The target is the TrfB transcriptional repressor protein domain-containing protein from Xenorhabdus vietnamensis.

Target sequence: MKMAQKRQITQDEWERILPAIKARFSDSTTEIGYSVFVKGERQIDVAAQMGVTKQNVGLASKAIWTF

Starting nanobody, numbered sequentially along the chain: QVQLVESGGGSVQAGGSLRLSCAASGSISNIYIMGWFRQAPGKEREGVAALRIFIGSTYYANSVKGRFTVSLDNAKNTVYLQMNSLKPEDTALYYCAAALRPAKRVLRPSAYDYWGQGTQVTVSA

Backbone model:
């Protein structure tokens, strides 16, 4: 039986993939990924916190999720 | 609310070493960035080093690269600044700071929400 799930990862999963993410992406993109996928923050809130557009946060999040 | 307490300051001769500590307490689970700043009399506060907690990246002002190292002890909620090969121009009041949100520029004071009281470092010739 499969259950619907949010796009989230655990801290342990984050730590395992982090070196590969950092090798591919900027620190800003990597930190966005942590905020969205580990902390579960909404993209619009992360955008407001960083002073960037929601579109930029969405692109960064998609890039990390599909990586 | 976050409380930051620095320690480890003091006087040392040029070429010496000191290790500063910054103990964080309170609501610390959302600290994204810890930074070290310094201010000498008559000068603006400047960023010295920073650590992005959740991704492990470190940053240094050009004037301290190769001499200073920022590190974290998660078990003690404490950030360190190891200062080697100290010079008289490193003399300043050193501050620890915490940012509770992501930021682009980690060596800018405006990125930080909470500040410690400062600890004095004096380097004599």
């Amino acid at each position: 039986m499969k259950m619907a799930q949010k796009r989230q990862i655990t801290q342990d999963e984050w730590e395992r993939i982090l070196p590969a993410i950092k090798a591919r992406f900027s620190d800003s993109t990597t930190e966005i990924g942590y905020s969205v996928f580990v902390k579960g923050e909404r993209q619009i809130d992360v955008a407001a916190q960083m002073g960037v557009t929601k579109q930029n946060v969405g692109l960064a999040s998609k890039a990390i999720w599909t990586f | 609310q976050v409380q930051l307490v620095e320690s480890g300051g003091g006087s040392v001769q040029a070429g010496g070493s000191l290790r500063l500590s910054c103990a964080a307490s309170g609501s610390i689970s959302n600290i994204y960035i810890m930074g070290w700043f310094r201010q000498a009399p008559g000068k603006e506060r400047e960023g010295v080093a920073a650590l992005r907690i959740f991704i492990g990246s470190t940053y240094y002002a050009n004037s301290v690269k190769g001499r200073f190292t920022v590190s974290l002890d998660n078990a003690k909620n404490t950030v360190y600044l190891q200062m080697n090969s100290l010079k008289p121009e490193d003399t300043a009041l050193y501050y620890c700071a915490a940012a509770l949100r992501p930021a682009k520029r980690v060596l800018r004071p405006s990125a930080y929400d909470y500040w410690g009281q400062g600890t004095q470092v004096t380097v004599s010739a």

Every structure and binding outcome here is computed, and none has been measured.

## Mutant 1: R101L

Applied to the parent, here the starting design, R101L is predicted to strongly disfavor binding. R101 in the binder's CDR3 packs against target Q49, and with leucine there is no reliable pose. Arginine's reach and polar tip may suit that glutamine better than a short, branched hydrocarbon does.

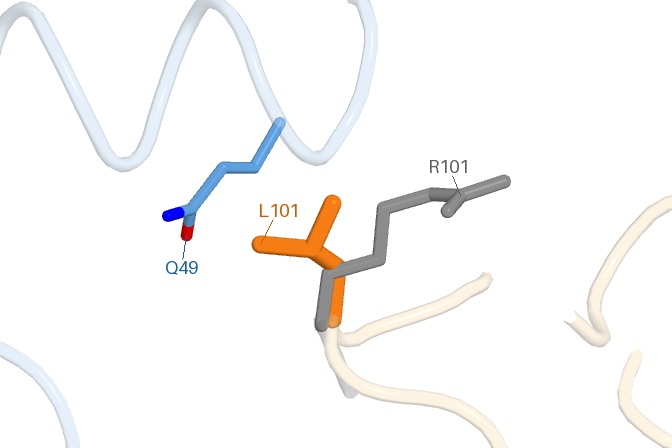
R101L overlaid on the parent's pose near target Q49, with the old side chain gray, the new one orange and target residues blue. Dashes in these pictures mark polar contacts in a single prediction; the text goes by what most predictions agree on, which may be fewer bonds.

## Mutant 2: P102E

Once P102E is made, the binder is expected to grip far more loosely than the parent. The CDR3 proline rests on target E31 and M50, whereas the mutant cannot be placed with confidence. Glutamate gives up a compact ring that constrains the loop, and probably brings an unwelcome negative charge close to E31.

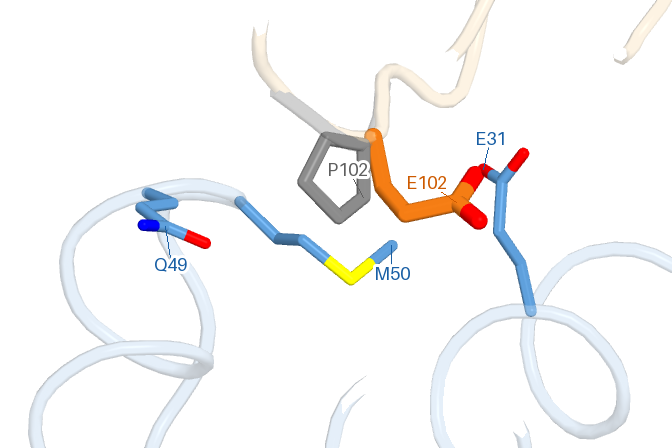
P102E overlaid on the parent's pose beside target E31, Q49 and M50.

## Mutant 3: Y32R

With Y32R on the binder, predicted binding goes up. The CDR1 tyrosine packs on target E31 and S35 and hydrogen-bonds to S35. Arginine retains that bond, lies against target Y34 and forms a salt bridge with E31.

The charge pairing plausibly outweighs the losses elsewhere: binder S29 and F54 let go of target K39, and binder R52 no longer packs on E31. This mutant becomes the parent.

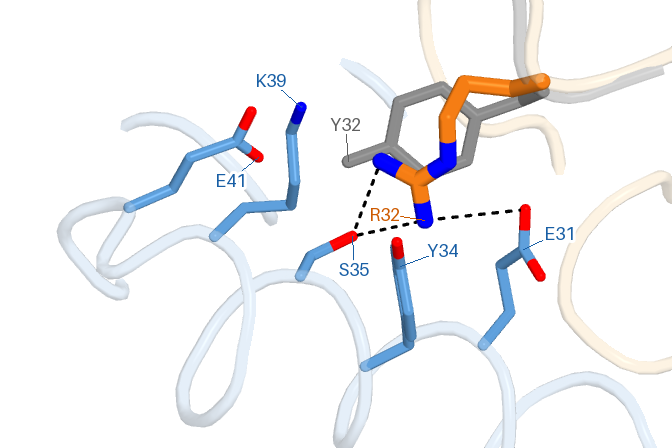
Y32R among target E31, Y34, S35, K39 and E41.

## Mutant 4: A103V+R105G

For A103V+R105G, the computed change in binding is an increase. Both sit in CDR3, where position 103 goes from grazing target M50 to grazing Q49, and 105 has no lasting contact either way.

Binder R52 and I55 pick up packing on target E31, while binder Y59 and P102 lose packing on target D27 and Q49, respectively. The loop may settle differently, but neither edit can be credited alone. Both are carried forward.

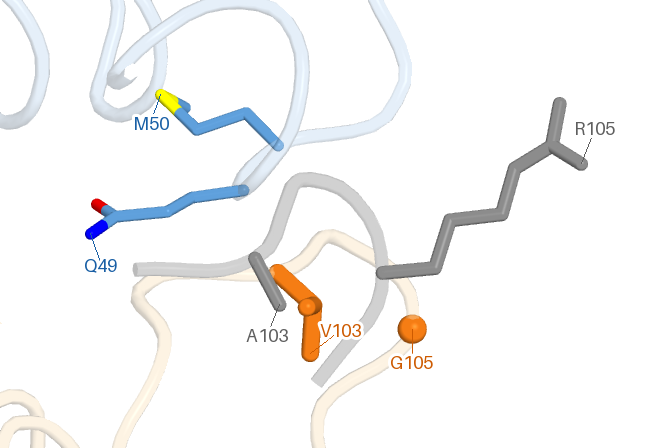
A103V+R105G near target Q49 and M50.

## Mutant 5: R52Y+Y59S+K104R

R52Y+Y59S+K104R heavily disfavors binding in the prediction. In CDR2, tyrosine at 52 packs on target D27 but forfeits arginine's salt bridge to E31, and serine at 59 loses tyrosine's hydrogen bond to D27. In CDR3, R104 packs on target V52, which the lysine only brushed.

Binder F54 and S57 also lose hydrogen bonds to target W14 and K22, respectively. Dismantling CDR2's polar contacts is the likely cost, though the edits cannot be separated.

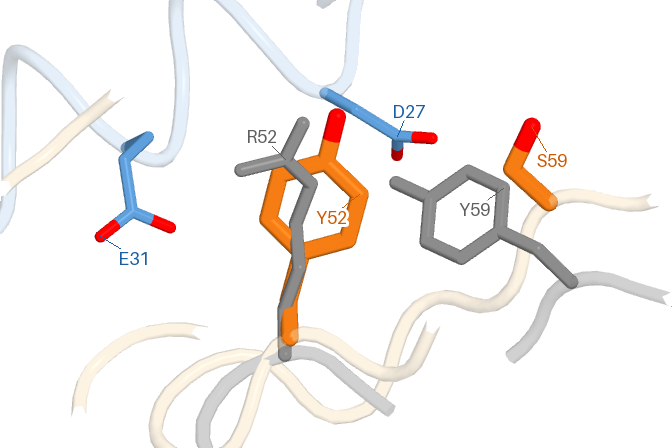
R52Y+Y59S beside target D27 and E31.

## Mutant 6: S57K

With S57K in place, the modelled grip is much looser than the parent's. This CDR2 serine hydrogen-bonds to target K22 and D27, while lysine merely packs on D27. Binder G56 gains a backbone hydrogen bond with K22, and binder I55 comes off target L18.

Lysine near an aspartate looks attractive, but it also approaches K22's positive charge. A small hydroxyl, able to donate and accept, seems better suited to this spot.

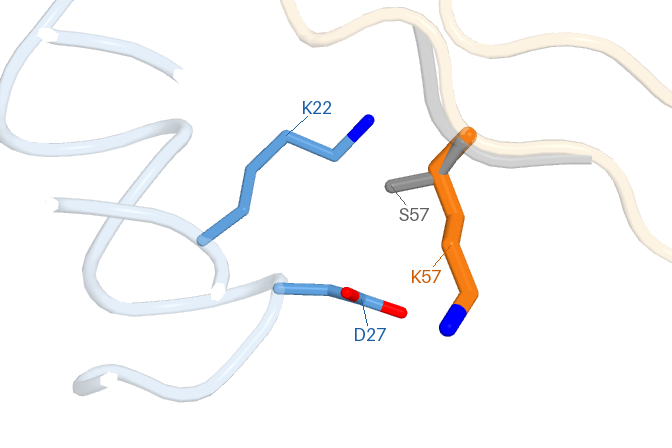
S57K beside target K22 and D27.

## Mutant 7: G56I+K104L+A111V

G56I+K104L+A111V brings predicted binding up relative to the parent. The CDR2 glycine hardly reaches target K22, but isoleucine makes a backbone hydrogen bond with it and takes over the packing on target L18 from binder I55. In CDR3, L104 only skims target S28, M50 and V52, and 111 has no steady contact before or after.

Isoleucine against leucine is a natural hydrophobic match and a plausible explanation, although no mutant isolates it. All three edits join the parent.

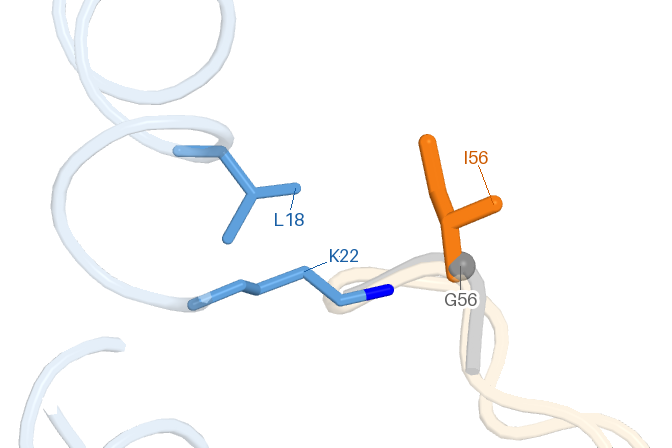
G56I beside target L18 and K22.

## Mutant 8: R32K+R52K+F54L

The prediction for R32K+R52K+F54L is a large decrease in binding. In the parent, both arginines form salt bridges to target E31, and F54 in CDR2 packs on target Y34 with a backbone hydrogen bond to target W14. The mutant has no dependable pose.

Lysine preserves charge but lacks arginine's flat, multiply bonding head, and leucine lacks the aromatic ring. Any of these differences could matter.

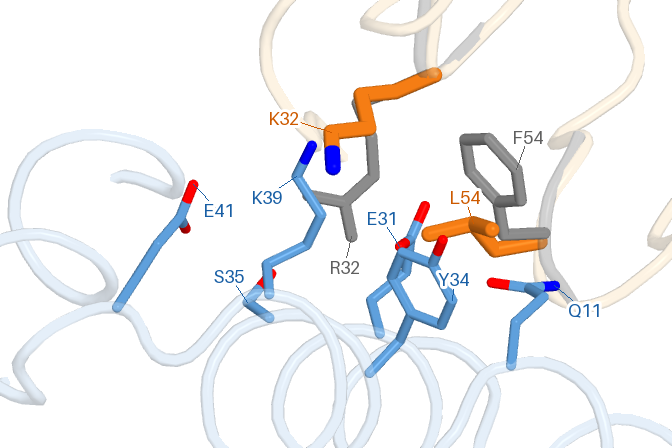
R32K+F54L overlaid on the parent's pose near target E31, Y34 and S35.

## Mutant 9: S29F+F54L+Y59I

Applied to the parent, S29F+F54L+Y59I is computed to disfavor binding sharply. Position 29 in CDR1 makes no stable contact with either side chain. L54 still packs on target Y34, but the backbone bond to W14 goes, and I59 has no hydroxyl to bond with target D27.

Binder R52 gains a salt bridge to D27, while binder R32 leaves Y34 and binder S57 releases target K22. The new bridge apparently cannot repay the combined losses.

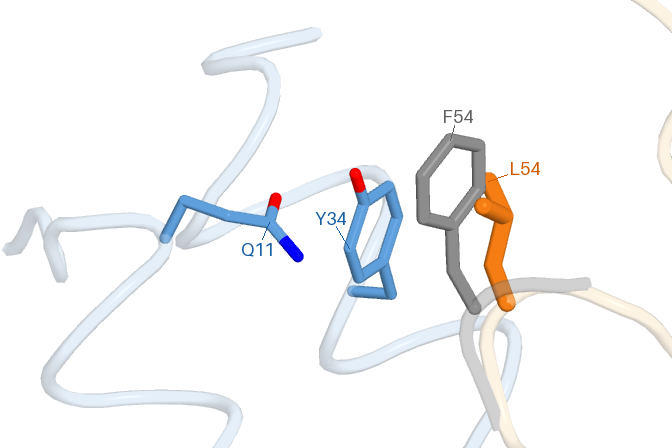
F54L near target Q11 and Y34.

## Mutant 10: S29D+F54E

Once S29D+F54E is made, the binder is predicted to hold the target far less tightly. S29 has no regular partner in the parent, but F54 engages target Y34 and W14, and the mutant finds no convincing pose. I suspect glutamate fits poorly among those aromatics and near target E31, though S29D may contribute.

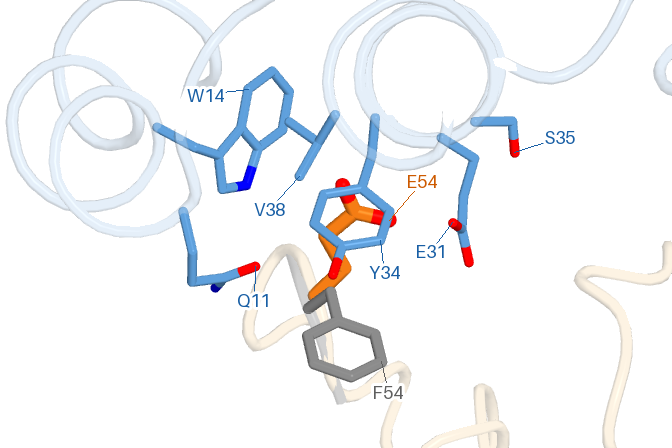
S29D+F54E shown at position 54, overlaid on the parent's pose near target W14, E31 and Y34.

## Mutant 11: P109A

With P109A on the binder, predicted binding stays about flat. Neither residue at this CDR3 position touches the target consistently, so the ring seems dispensable here. The parent keeps its proline.

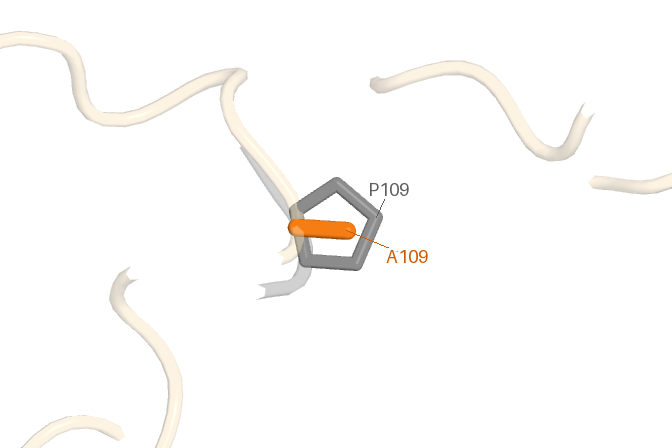
P109A, with no target residue close enough to draw.

## Mutant 12: I55Y

For I55Y, the modelled change is a steep drop in binding. The CDR2 isoleucine nestles against target D27, T30 and E31 and has a backbone hydrogen bond with target K22. No trustworthy pose survives the edit, perhaps because tyrosine is too long for that space against the helix.

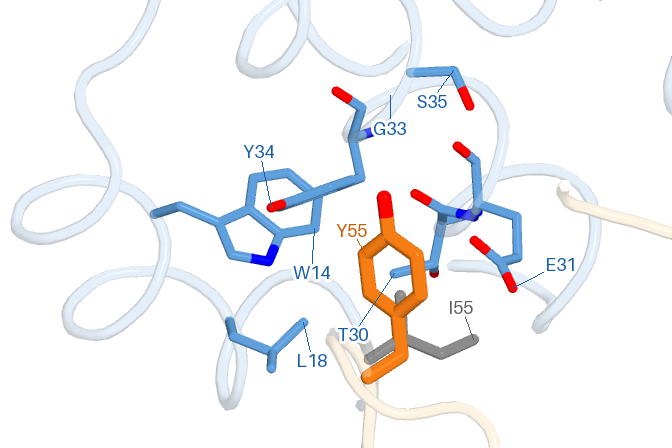
I55Y overlaid on the parent's pose near target L18, T30, E31 and Y34.

## Mutant 13: P102W

P102W is expected to disfavor binding severely. Where proline sits on target E31 and M50, tryptophan instead packs on target I9, E13, I17 and W65, with a backbone hydrogen bond to E13. These contacts belong to a different pose altogether. As with glutamate, the original site seems not to accommodate a larger replacement for proline.

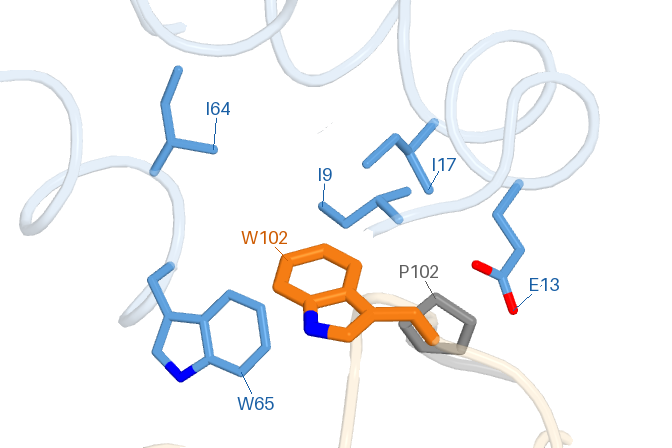
P102W near target I9, E13, I17 and W65, with the parent overlaid on the mutant's pose.

## Mutant 14: N30F+R32E+S57T

After N30F+R32E+S57T, the computed grip is far weaker than the parent's. N30 in CDR1 normally hydrogen-bonds to target K39, R32 pairs with target E31, and S57 bonds to target K22 and D27. The mutant's placement is uncertain.

Reversing the charge facing E31 is the obvious suspect. However, phenylalanine also removes a polar partner for K39, and threonine's extra methyl is never tested alone.

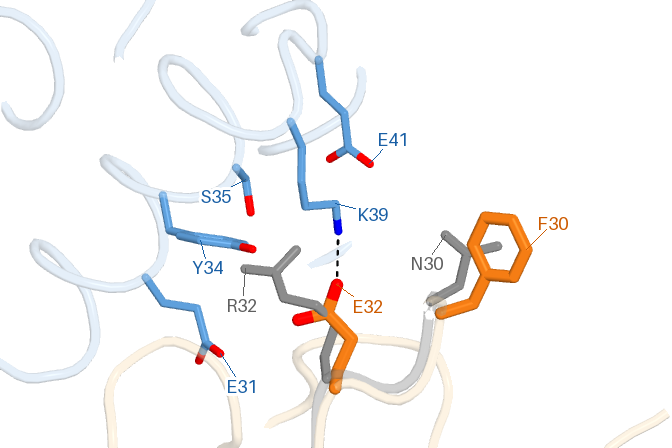
N30F+R32E near target E31, Y34, S35 and K39.

## Mutant 15: P102R+L104I

P102R+L104I takes predicted binding far below the parent's. P102 packs on target E31 and M50, L104 is only a glancing contact, and together the edits leave no credible pose. Arginine might have paired with E31, but the result fits a need for proline's size and shape, with L104I's share unresolved.

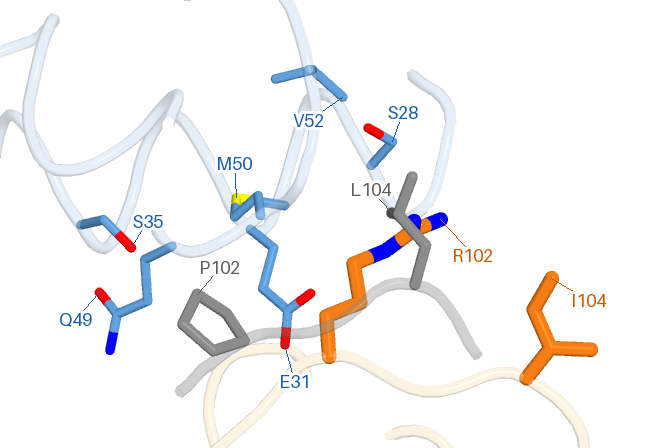
P102R+L104I near target S28, E31, M50 and V52.

## Mutant 16: I31V+I53V

For I31V+I53V, the prediction is essentially no change in binding. These CDR1 and CDR2 positions have no persistent target contact before or after, so trimming a methyl group from each appears tolerable. The parent is unchanged.

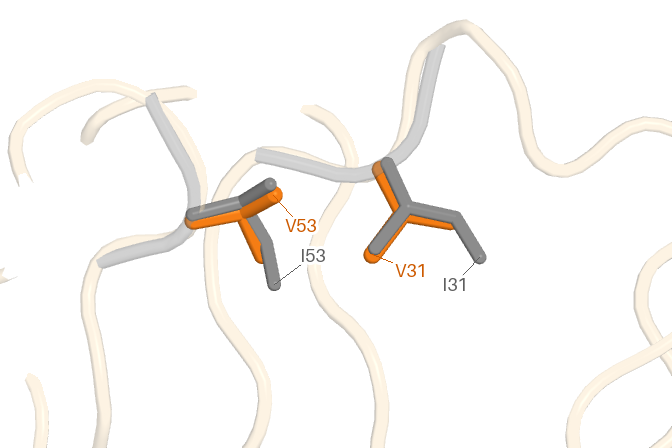
I31V+I53V, with no target residue near enough to show.

## Mutant 17: R32Y+F54H+I56K

Applied to the parent, R32Y+F54H+I56K greatly disfavors predicted binding. The original residues engage target E31, Y34 and L18, respectively, and the mutant yields no secure pose.

Tyrosine at 32 undoes the earlier salt bridge, but the starting design has a pose with it, so the other edits probably contribute. Histidine is more polar than phenylalanine, and lysine at 56 would bring charge beside target L18 and K22.

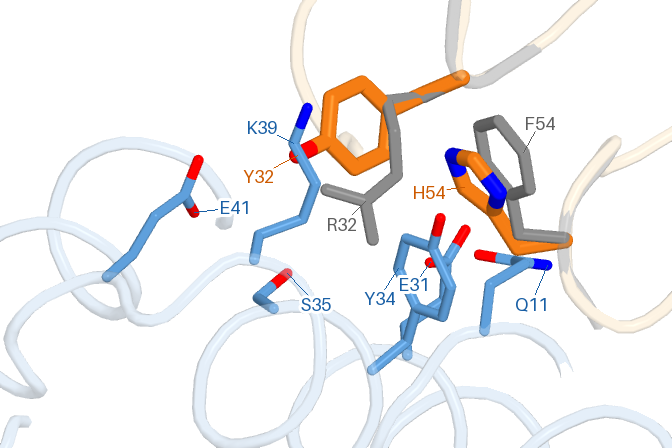
R32Y+F54H overlaid on the parent's pose near target E31, Y34 and S35.

## Mutant 18: F54I+P102L

Once F54I+P102L is made, the binder is expected to grip much more loosely. The parent sets F54 on target Y34 and P102 on target E31 and M50, while the mutant cannot be positioned reliably. Both replacements are hydrophobic, which suggests that shape matters too at one or both sites.

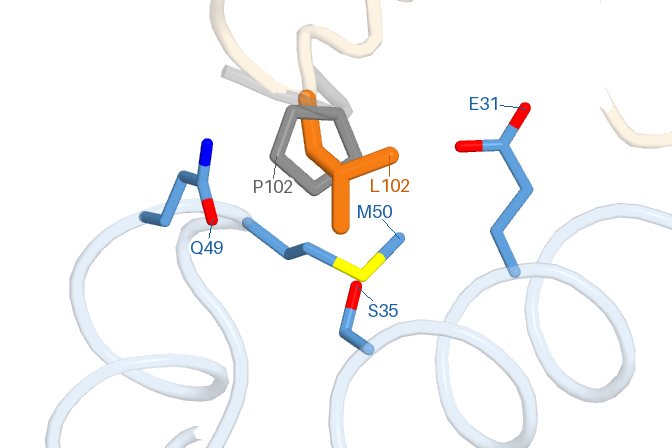
P102L near target E31, S35, Q49 and M50.

## The resulting design

The best design is mutant 7, carrying Y32R+G56I+A103V+K104L+R105G+A111V. It is predicted to bind far better than the start, with a confidently modelled interface.

Final sequence: QVQLVESGGGSVQAGGSLRLSCAASGSISNIRIMGWFRQAPGKEREGVAALRIFIISTYYANSVKGRFTVSLDNAKNTVYLQMNSLKPEDTALYYCAAALRPVLGVLRPSVYDYWGQGTQVTVSA

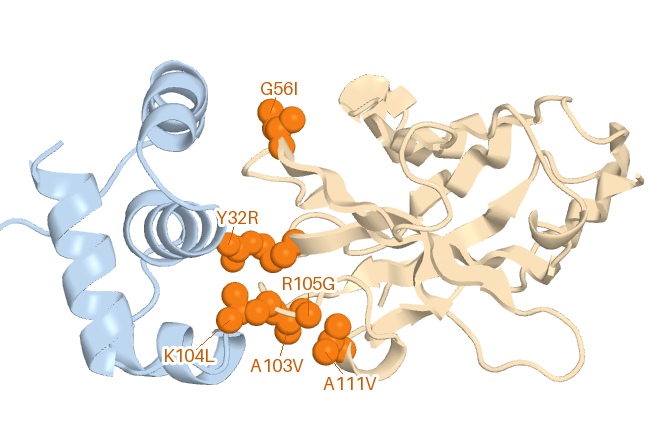
The final complex, with the target pale blue, the binder pale orange and side chains that differ from the start as orange spheres.

## What this target wants

The predictions favor a binder organized around target E31, with arginines at binder 32 and 52 supplying salt bridges and I55 and P102 packing against it. Proline appears particularly important at 102, since every mutant replacing it is predicted to bind far worse.

In CDR2, they favor phenylalanine at 54 against target Y34, though it is never edited alone, and isoleucine at 56 against target L18. A small hydroxyl at binder 57 serves target K22 and D27, and tyrosine at 59 also reaches D27. Binder N30 offers target K39 a polar partner, and binder R101 is preferred over leucine against target Q49.

The models argue against extra bulk at binder 55 or 102, lysine at 57, and combinations that put acids near target E31 or strip CDR2's hydrogen bonds. Conservative edits at binder 31, 53 and 109 appear tolerated but bring no predicted gain.